# Predicted effects of substitutions in a minibinder against carbonyl reductase family member 4

The target is carbonyl reductase family member 4 from Sauria, in a sequence that may be only one domain of the protein.

Target sequence: MSKVCAVFGGSRGIGQAVAQLLAQKGYCVAVIARNLDRAQATVDGLGAGHLALSCDITKEEAIQKTFKEIENKLGHISCLVNAAGINRIRPQGQEKQKTWNQD

Starting binder: MATRIVIVLIADEDGNVKAGELLEYEVPDDAPFSDSPEEVRALARKYHKELGPDESVIVVPFTEKEGSEFFRLDKDGNPTKIEPQ

Folding the sequences together gives this model.
């Protein structure tokens, strides 16, 4: 039985790349994003046997429901990747920076 | 001993990825992520030679027991934690 990995924020950027690499290595991947259509687009590129879910990660109840659905459909979750909320990667040598509002 | 899985990426500041590799290796139980093994260090050196402007080498480490934290690797493979926004 293939190992299962859940990737939050897997519809773009680093999360999408993580999902693709995991699928290439034979993991069953659950791709989670706020927008189901975008998560499904990532899953469509992975091949068969993967799962797209929507989840509002600001709600603990939604997160718990998401974990239960993954376990019901794919099995025990062997690894978790949380790429949600990583919007920008600072250049080397800069520590954490303030997030600037666009005004 | 535990199996550690990491994904090492080249990503730009917007998170677009141009290269990546998944590595699997054994570590002592409870080993901290600050001590990168040689195969991670070798990949970090390779990727640093391939960096373009505003790109970084990123490690996504994860195990069966832990959630993931992202790290930036310097040219020697030393990790620094990336804070989520």

All structures, contacts and binding outcomes below are computed rather than measured, and any of them could be wrong.

## 1. Asp14 and Thr63

The first mutant carries tyrosine in place of Asp14 and isoleucine in place of Thr63. Benchmarked against the baseline, here the starting binder, it is predicted to rank equally for binding. Binder residue 14 lies in a loop, where its backbone hydrogen-bonds to target Arg12. That bond survives the substitution, as a backbone contact can when only the side chain changes. Thr63, in another loop, makes only marginal contact with target Ser78 and Cys79, and isoleucine holds no steady contact there. Elsewhere, binder Leu22 gains packing on target Leu21 and Leu22, while binder Ser68 loses its hydrogen bond to the backbone of target Asn82. The baseline is unchanged.

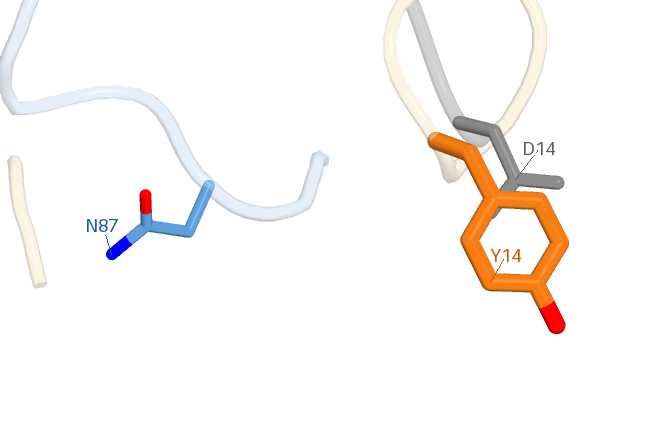
Close-up of tyrosine in place of binder Asp14, with the old side chain gray, the new one orange and target Asn87 blue. In every panel, a dashed line is a polar contact in that particular model; a bond that most other predictions lack is treated as absent in the text.

## 2. Ile7 and Gln85

This mutant has leucine in place of Ile7 and asparagine in place of Gln85. The paired substitutions are predicted to be neutral with respect to affinity for the target. Ile7, on the binder's first strand, packs on target Val18, Leu21 and Leu22; leucine keeps Val18 and Leu22 but not Leu21. The likely reason for the small effect is that one greasy side chain replaces another of the same size. At position 85, near the binder's C-terminus, the backbone-to-backbone hydrogen bond with target Gly85 persists. The starting binder remains the baseline.

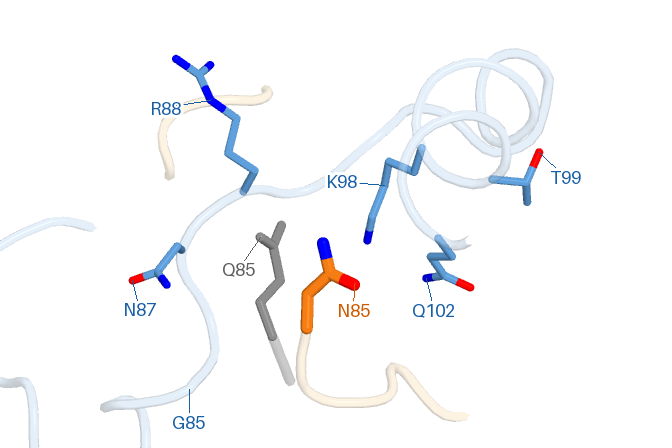
Close-up of asparagine in place of binder Gln85, with target Gly85, Asn87, Arg88, Lys98, Thr99 and Gln102 drawn.

## 3. Ile5 and Ala11

Here lysine stands in place of Ile5 and glycine in place of Ala11, both on the first strand. Against the baseline, this mutant likely loses on predicted binding. Ile5 sits at the margin of the interface, just reaching target Tyr27. Lysine instead brings its positive charge close to target Lys3, a repulsion that may contribute to the loss. Ala11 packs on target Ile14, and glycine, with no side chain, gives that up. The binder also shifts in its modelled pose, and the hydrogen bonds from Glu13, Asp14 and Ser68 disappear. The two substitutions cannot be separated, and neither is carried forward.

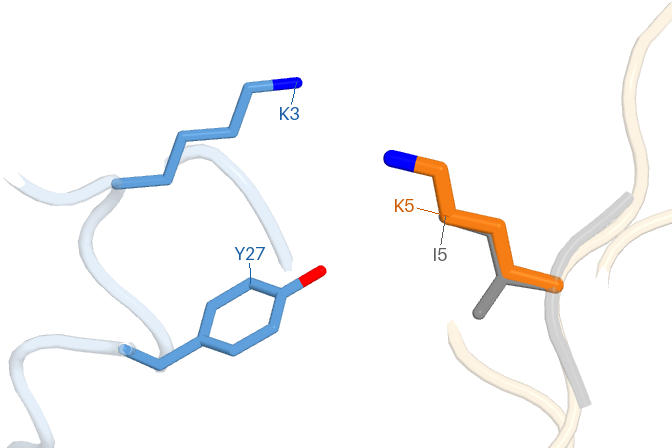
Close-up of lysine in place of binder Ile5, with the old binder laid onto the new pose and target Lys3 and Tyr27 drawn.

## 4. Ile7 and Glu64

The next mutant places methionine in place of Ile7 and lysine in place of Glu64. Its affinity for the target is estimated to be close to that of the baseline. Methionine retains all of isoleucine's packing, on target Val18, Leu21 and Leu22, which fits a pocket that accepts various nonpolar side chains. Glu64, in a loop, touches target Ser78 only lightly, and so does lysine, despite the reversed charge. Nearby, binder Thr63 gains packing on target Leu80, while binder Leu9 loses its packing on target Ile14. The baseline stays as it was.

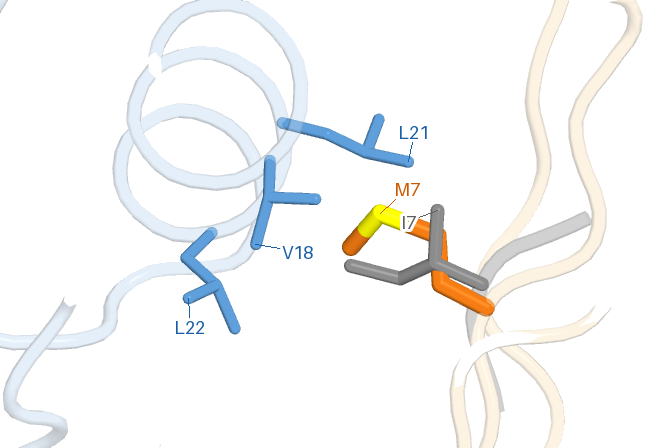
Close-up of methionine in place of binder Ile7, with target Val18, Leu21 and Leu22 drawn.

## 5. Ile5 and Glu83

This mutant combines asparagine in place of Ile5 with aspartate in place of Glu83. Benchmarked against the baseline, it is predicted to rank equally for binding. Asparagine, like isoleucine, only grazes target Tyr27. An uncharged polar group therefore seems tolerable at this edge position, whereas the earlier lysine came close to a target lysine. Residue 83 has no steady target contact before or after, and its negative charge is kept. Binder Pro84 gains packing on target Gly85, and the bond from Ser68 to the backbone of target Asn82 is lost. The starting binder is still the baseline.

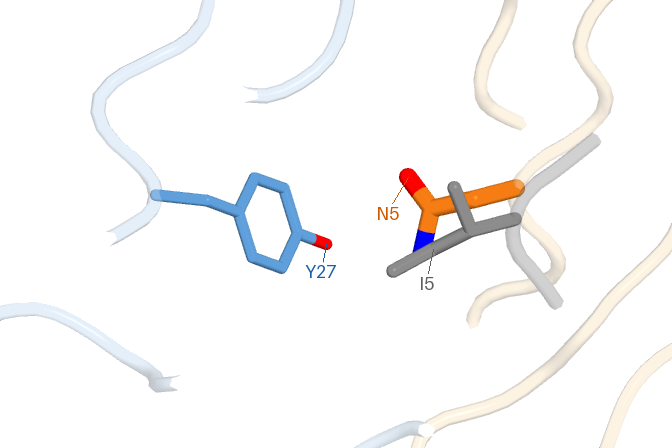
Close-up of asparagine in place of binder Ile5, with target Tyr27 drawn.

## 6. Leu22 and Thr80

Glutamate in place of Leu22 is paired with isoleucine in place of Thr80. The double substitution is predicted to reduce affinity for the target. Leu22, on the binder's second strand, packs on target Lys25. Glutamate forms a hydrogen bond to target Tyr27 instead, but placing a charge where a nonpolar side chain had packed probably costs more than that bond returns. Thr80 barely meets target Glu95, and isoleucine has no steady contact. The pose moves, taking with it the salt bridge from binder Glu13 to target Arg88, the backbone bond from Asp14 to target Arg12, and the packing of Arg72 on target Gln92. Neither substitution is kept.

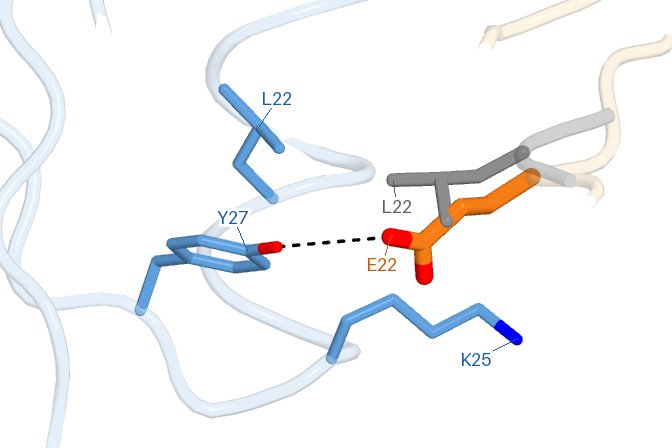
Close-up of glutamate in place of binder Leu22, with target Leu22, Lys25 and Tyr27 drawn.

## 7. Ile58 and Glu64

In this mutant, phenylalanine is in place of Ile58 and asparagine in place of Glu64. Against the baseline, it likely ties on predicted binding. Ile58, on the third strand, packs on target Ile89; phenylalanine finds no steady partner. Asparagine likewise gives up the faint contact of Glu64 with target Ser78. The pose shifts, and the hydrogen bond and salt bridge of binder Glu13 vanish, along with the bond from Arg72 to the backbone of target Arg90. So many losses would suggest a worse result, and the contacts do not explain the tie. The baseline does not change.

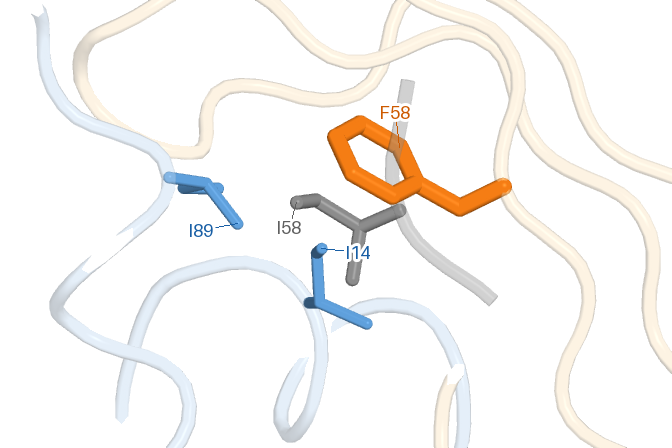
Close-up of phenylalanine in place of binder Ile58, with target Ile14 and Ile89 drawn.

## 8. Val17 and Glu24

Leucine in place of Val17 is tried with aspartate in place of Glu24. This mutant's affinity for the target is estimated to be close to that of the baseline. Val17, in a loop, packs on target Ile14 and Ala17. In a shifted pose, leucine packs on target Ala17, Gln20 and Leu21, and the residue's backbone hydrogen-bonds to Gln20. Because leucine is also nonpolar, one set of packing contacts may simply replace another. Glu24 only brushes target Tyr27, and the shorter aspartate loses even that. The binder's Glu13 also loses its backbone bond with target Ile89. The starting binder remains in place.

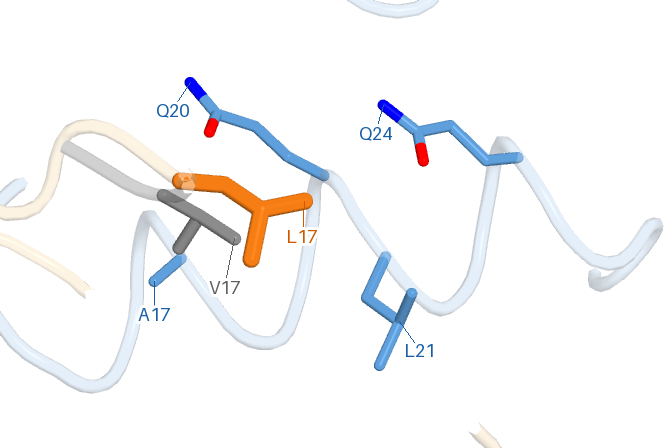
Close-up of leucine in place of binder Val17, with the old binder laid onto the new pose and target Ala17, Gln20, Leu21 and Gln24 drawn.

## 9. Val17 and Glu66

Here tryptophan is in place of Val17 and alanine in place of Glu66. Benchmarked against the baseline, the mutant is predicted to rank lower for binding. The model does not settle on a trustworthy arrangement for this complex, so its new contacts cannot be read. In the baseline, Val17 packs on target Ile14 and Ala17, while Glu66 scarcely meets target Leu80. Tryptophan is much larger than valine or leucine and may be too bulky for this site, though the accompanying alanine prevents a firm assignment. Both substitutions are dropped.

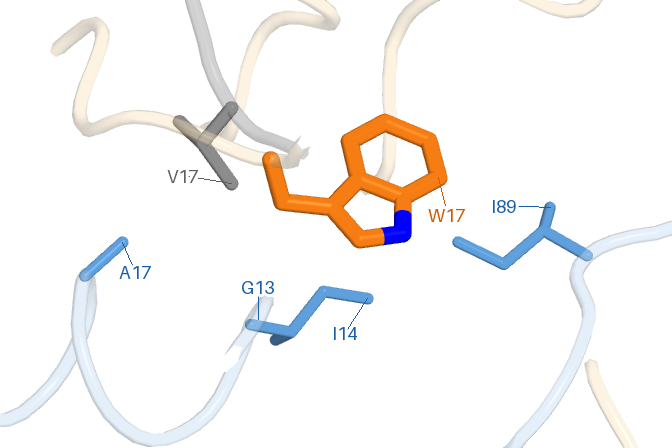
Close-up of tryptophan in place of binder Val17, with the mutant laid onto the earlier design's pose and target Gly13, Ile14, Ala17 and Ile89 drawn.

## 10. Leu22 and Ser68

This mutant has glutamine in place of Leu22 and lysine in place of Ser68. The two substitutions are predicted to reduce affinity for the target. Glutamine still packs on target Lys25, but it is polar, which probably suits a packing position less well than leucine. At position 68, in a loop, serine's side chain hydrogen-bonds to the backbone of target Asn82; lysine merely skims that residue. Loss of this bond alone is not a sufficient explanation, since it is also missing from several mutants that tied. The baseline is retained.

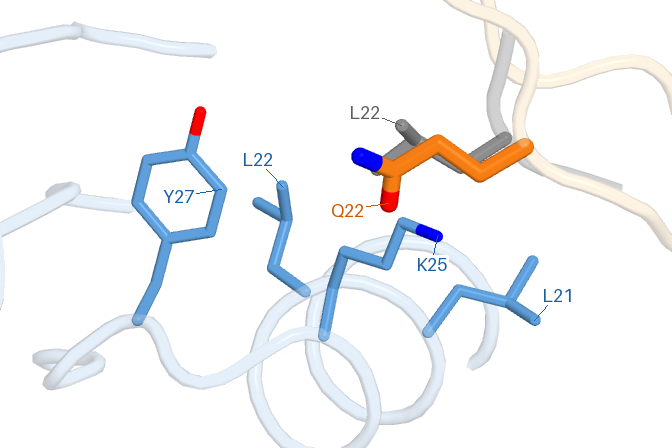
Close-up of glutamine in place of binder Leu22, with target Leu21, Leu22, Lys25 and Tyr27 drawn.

## 11. Asp14 and Glu21

Methionine in place of Asp14 is combined with arginine in place of Glu21. Against the baseline, this mutant likely wins on predicted binding, and both substitutions enter the new baseline. The backbone bond from residue 14 to target Arg12 is unchanged, and residue 21 touches target Leu21 only slightly in either form. The gains lie nearby: binder Gly15 forms a backbone-to-backbone bond with target Asn87, and binder Leu22 packs on target Leu21 and Leu22. The salt bridge between binder Glu13 and target Arg88 is lost. Removing the negative charge of Asp14 may help the loop settle, but the contacts do not show which substitution matters.

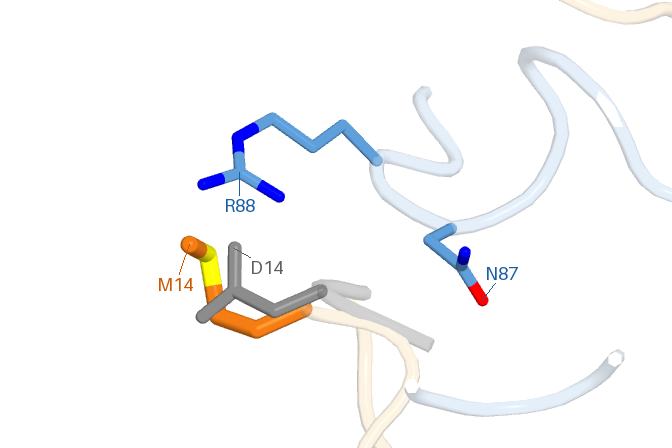
Close-up of methionine in place of binder Asp14, with target Asn87 and Arg88 drawn.

## 12. Gly15 and Phe62

Alanine in place of Gly15 joins methionine in place of Phe62. The mutant's affinity for the target is estimated to be higher than that of the baseline, so both substitutions are carried forward. Gly15 makes backbone bonds with target Ile14 and Asn87; in the mutant, alanine is seen packing on these same two residues. Its small nonpolar side chain plausibly adds contact that glycine cannot offer. On the third strand, Phe62 packs on target Cys79 and Val81, and methionine keeps both while adding Leu22. The pose shifts, with binder Asp54 now packing on target Pro91, while Ala11 loses target Ile14.

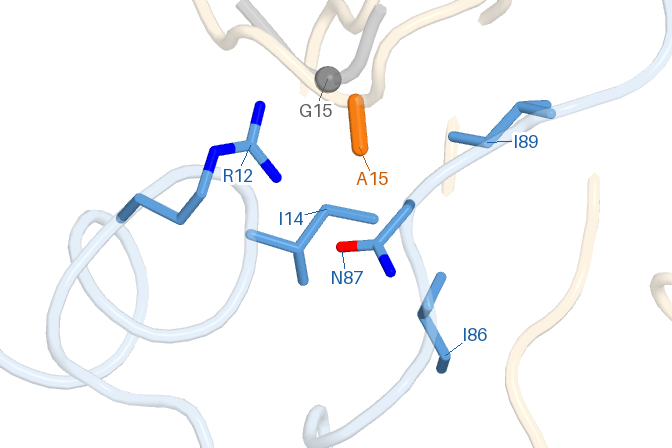
Close-up of alanine in place of binder Gly15, with target Arg12, Ile14, Ile86, Asn87 and Ile89 drawn.

## 13. Ala15 and Glu64

This mutant restores glycine in place of Ala15 and puts proline in place of Glu64. Benchmarked against the baseline, it is predicted to rank lower for binding. Glycine recovers a backbone bond with target Ile14 but loses alanine's packing on Ile14 and Asn87, a loss that may account for part of the decline. Proline contacts target Ser78 and Cys79 only weakly, much as glutamate touched Ser78. Binder Ala11 regains target Ile14, whereas Met14 no longer packs on target Arg88. Proline's share of the result is unknown. Alanine and glutamate stay in the baseline.

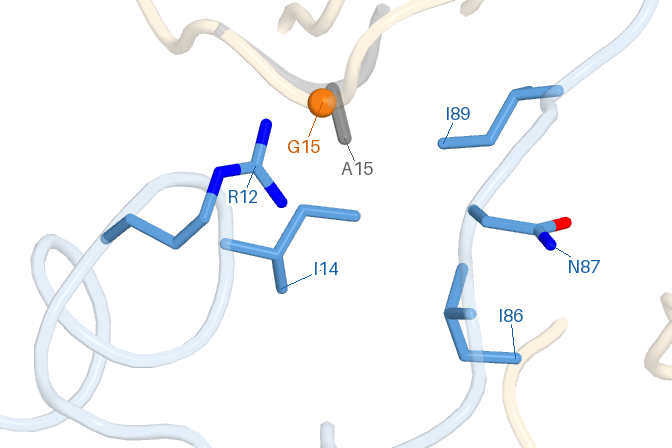
Close-up of glycine in place of binder Ala15, with target Arg12, Ile14, Ile86, Asn87 and Ile89 drawn.

## 14. Glu13 and Ile58

Aspartate in place of Glu13 is tested with methionine in place of Ile58. Together, the substitutions are predicted to reduce affinity for the target. Glu13, in a loop, shares a backbone-to-backbone bond with target Ile89 and packs on target Pro91. The shorter aspartate forms a salt bridge with target Arg90 but loses both earlier contacts. Methionine moves the packing of residue 58 from target Ile89 to Ile14. Contacts from binder Met14, Asp54 and Arg72 are also lost, which together may outweigh the new salt bridge. The baseline keeps Glu13 and Ile58.

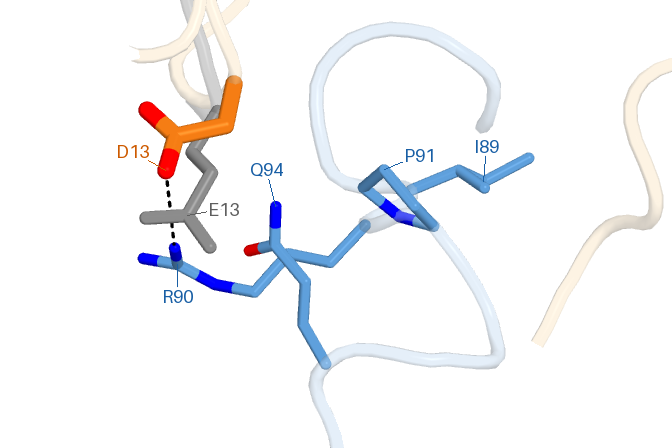
Close-up of aspartate in place of binder Glu13, with target Ile89, Arg90, Pro91 and Gln94 drawn.

## 15. Glu13 and Glu24

Aspartate again takes the place of Glu13, now with arginine in place of Glu24. Against the baseline, this mutant likely loses on predicted binding. Aspartate has no steady target contact this time, so the bond with target Ile89 and the packing on Pro91 are gone. Glu24, on the second strand, forms a salt bridge with target Lys25. Arginine gives that up and sits near the like charge of target Lys3, although it hydrogen-bonds to target Tyr27. The exchange of attraction for repulsion probably hurts, but the pose also shifts and the two effects are not isolated. Neither substitution is retained.

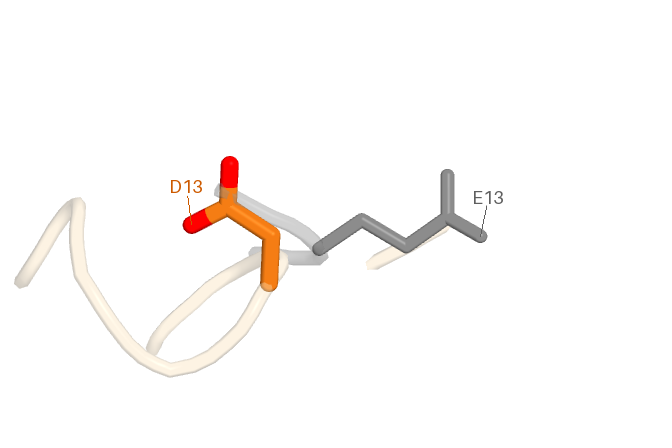
Close-up of aspartate in place of binder Glu13, with the old binder laid onto the new pose and no target residue close enough to be drawn.

## 16. Glu13 and Thr63

Here lysine is in place of Glu13 and aspartate in place of Thr63. The mutant's affinity for the target is estimated to be far higher than that of the baseline, and both substitutions are adopted. Lysine preserves the backbone bond with target Ile89, which both aspartate mutants lost, but no longer packs on Pro91. Aspartate at position 63 touches target Ser78 only lightly. Binder Leu22 gains target Leu21, Ile58 gains Ile14 and Phe70 gains Asn82, while Met62 loses Cys79. These changes seem modest beside so large a predicted gain, and the contacts do not fully explain it.

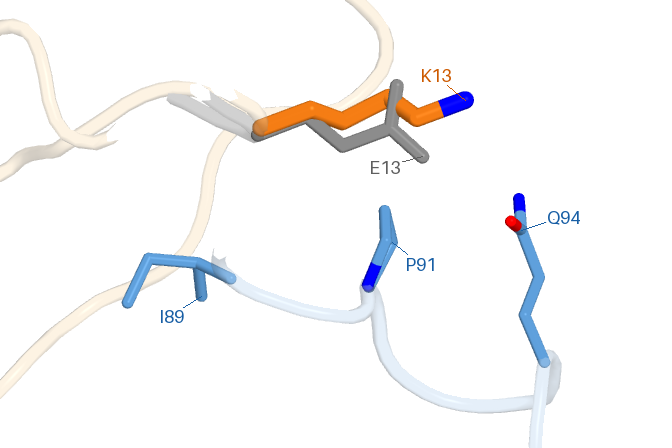
Close-up of lysine in place of binder Glu13, with target Ile89, Pro91 and Gln94 drawn.

## 17. Ser68 and Phe70

This mutant places isoleucine in place of Ser68 and tryptophan in place of Phe70. Benchmarked against the baseline, it is predicted to rank far lower for binding. Ser68 hydrogen-bonds to the backbone of target Leu80 and packs on target Val81; isoleucine, which has no polar side-chain group, keeps neither contact. Phe70 packs on target Ile14, Val81, Asn82, Ala83 and Ile86, whereas tryptophan retains only Ile14, Ala83 and Ile86. Lost polar and packing contacts together may explain the large drop, but the share of each is unresolved. Serine and phenylalanine remain.

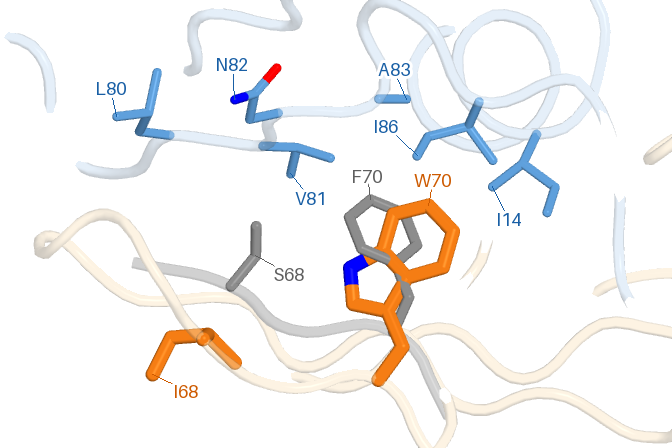
Close-up of isoleucine in place of binder Ser68 and tryptophan in place of binder Phe70, with target Ile14, Leu80, Val81, Asn82, Ala83 and Ile86 drawn.

## The best design

The best-ranked design is the mutant with Lys13 and Asp63, which also carries Met14, Ala15, Arg21 and Met62. Its affinity is predicted to be far higher than that of the starting binder.

Final binder: MATRIVIVLIADKMANVKAGRLLEYEVPDDAPFSDSPEEVRALARKYHKELGPDESVIVVPMDEKEGSEFFRLDKDGNPTKIEPQ

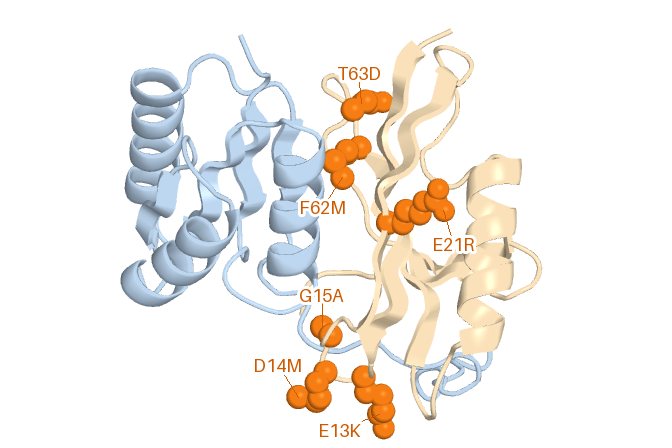
The whole final complex, with the target pale blue, the binder pale orange and the side chains that differ from the start shown as orange spheres.

## What this target wants from a binder

The predictions favor a nonpolar core. Binder Ile7, Leu9, Ala11, Val17, Leu22, Ile58, Met62 and Phe70 pack around target Ile14, Ala17, Val18, Leu21, Leu22, Val81 and Ile86. Position 7 tolerates leucine or methionine. Position 22 appears to need a nonpolar side chain, since both polar replacements coincide with losses. Position 17 accepts leucine, but tryptophan is a risk.

The loop at positions 13 to 15 matters most among the adopted changes. Lysine at 13, methionine at 14 and alanine at 15 all belong to predicted gains, though each arrived with a partner. Aspartate at 13 is best avoided, having ranked lower in two different pairings.

At the rim, the predictions favor keeping Ser68, whose side chain can bond to the target's backbone, together with Phe70. They also advise against adding positive charge near target Lys3, as at binder positions 5 and 24. All of these lessons come from paired substitutions, so each remains a hypothesis to be tested singly.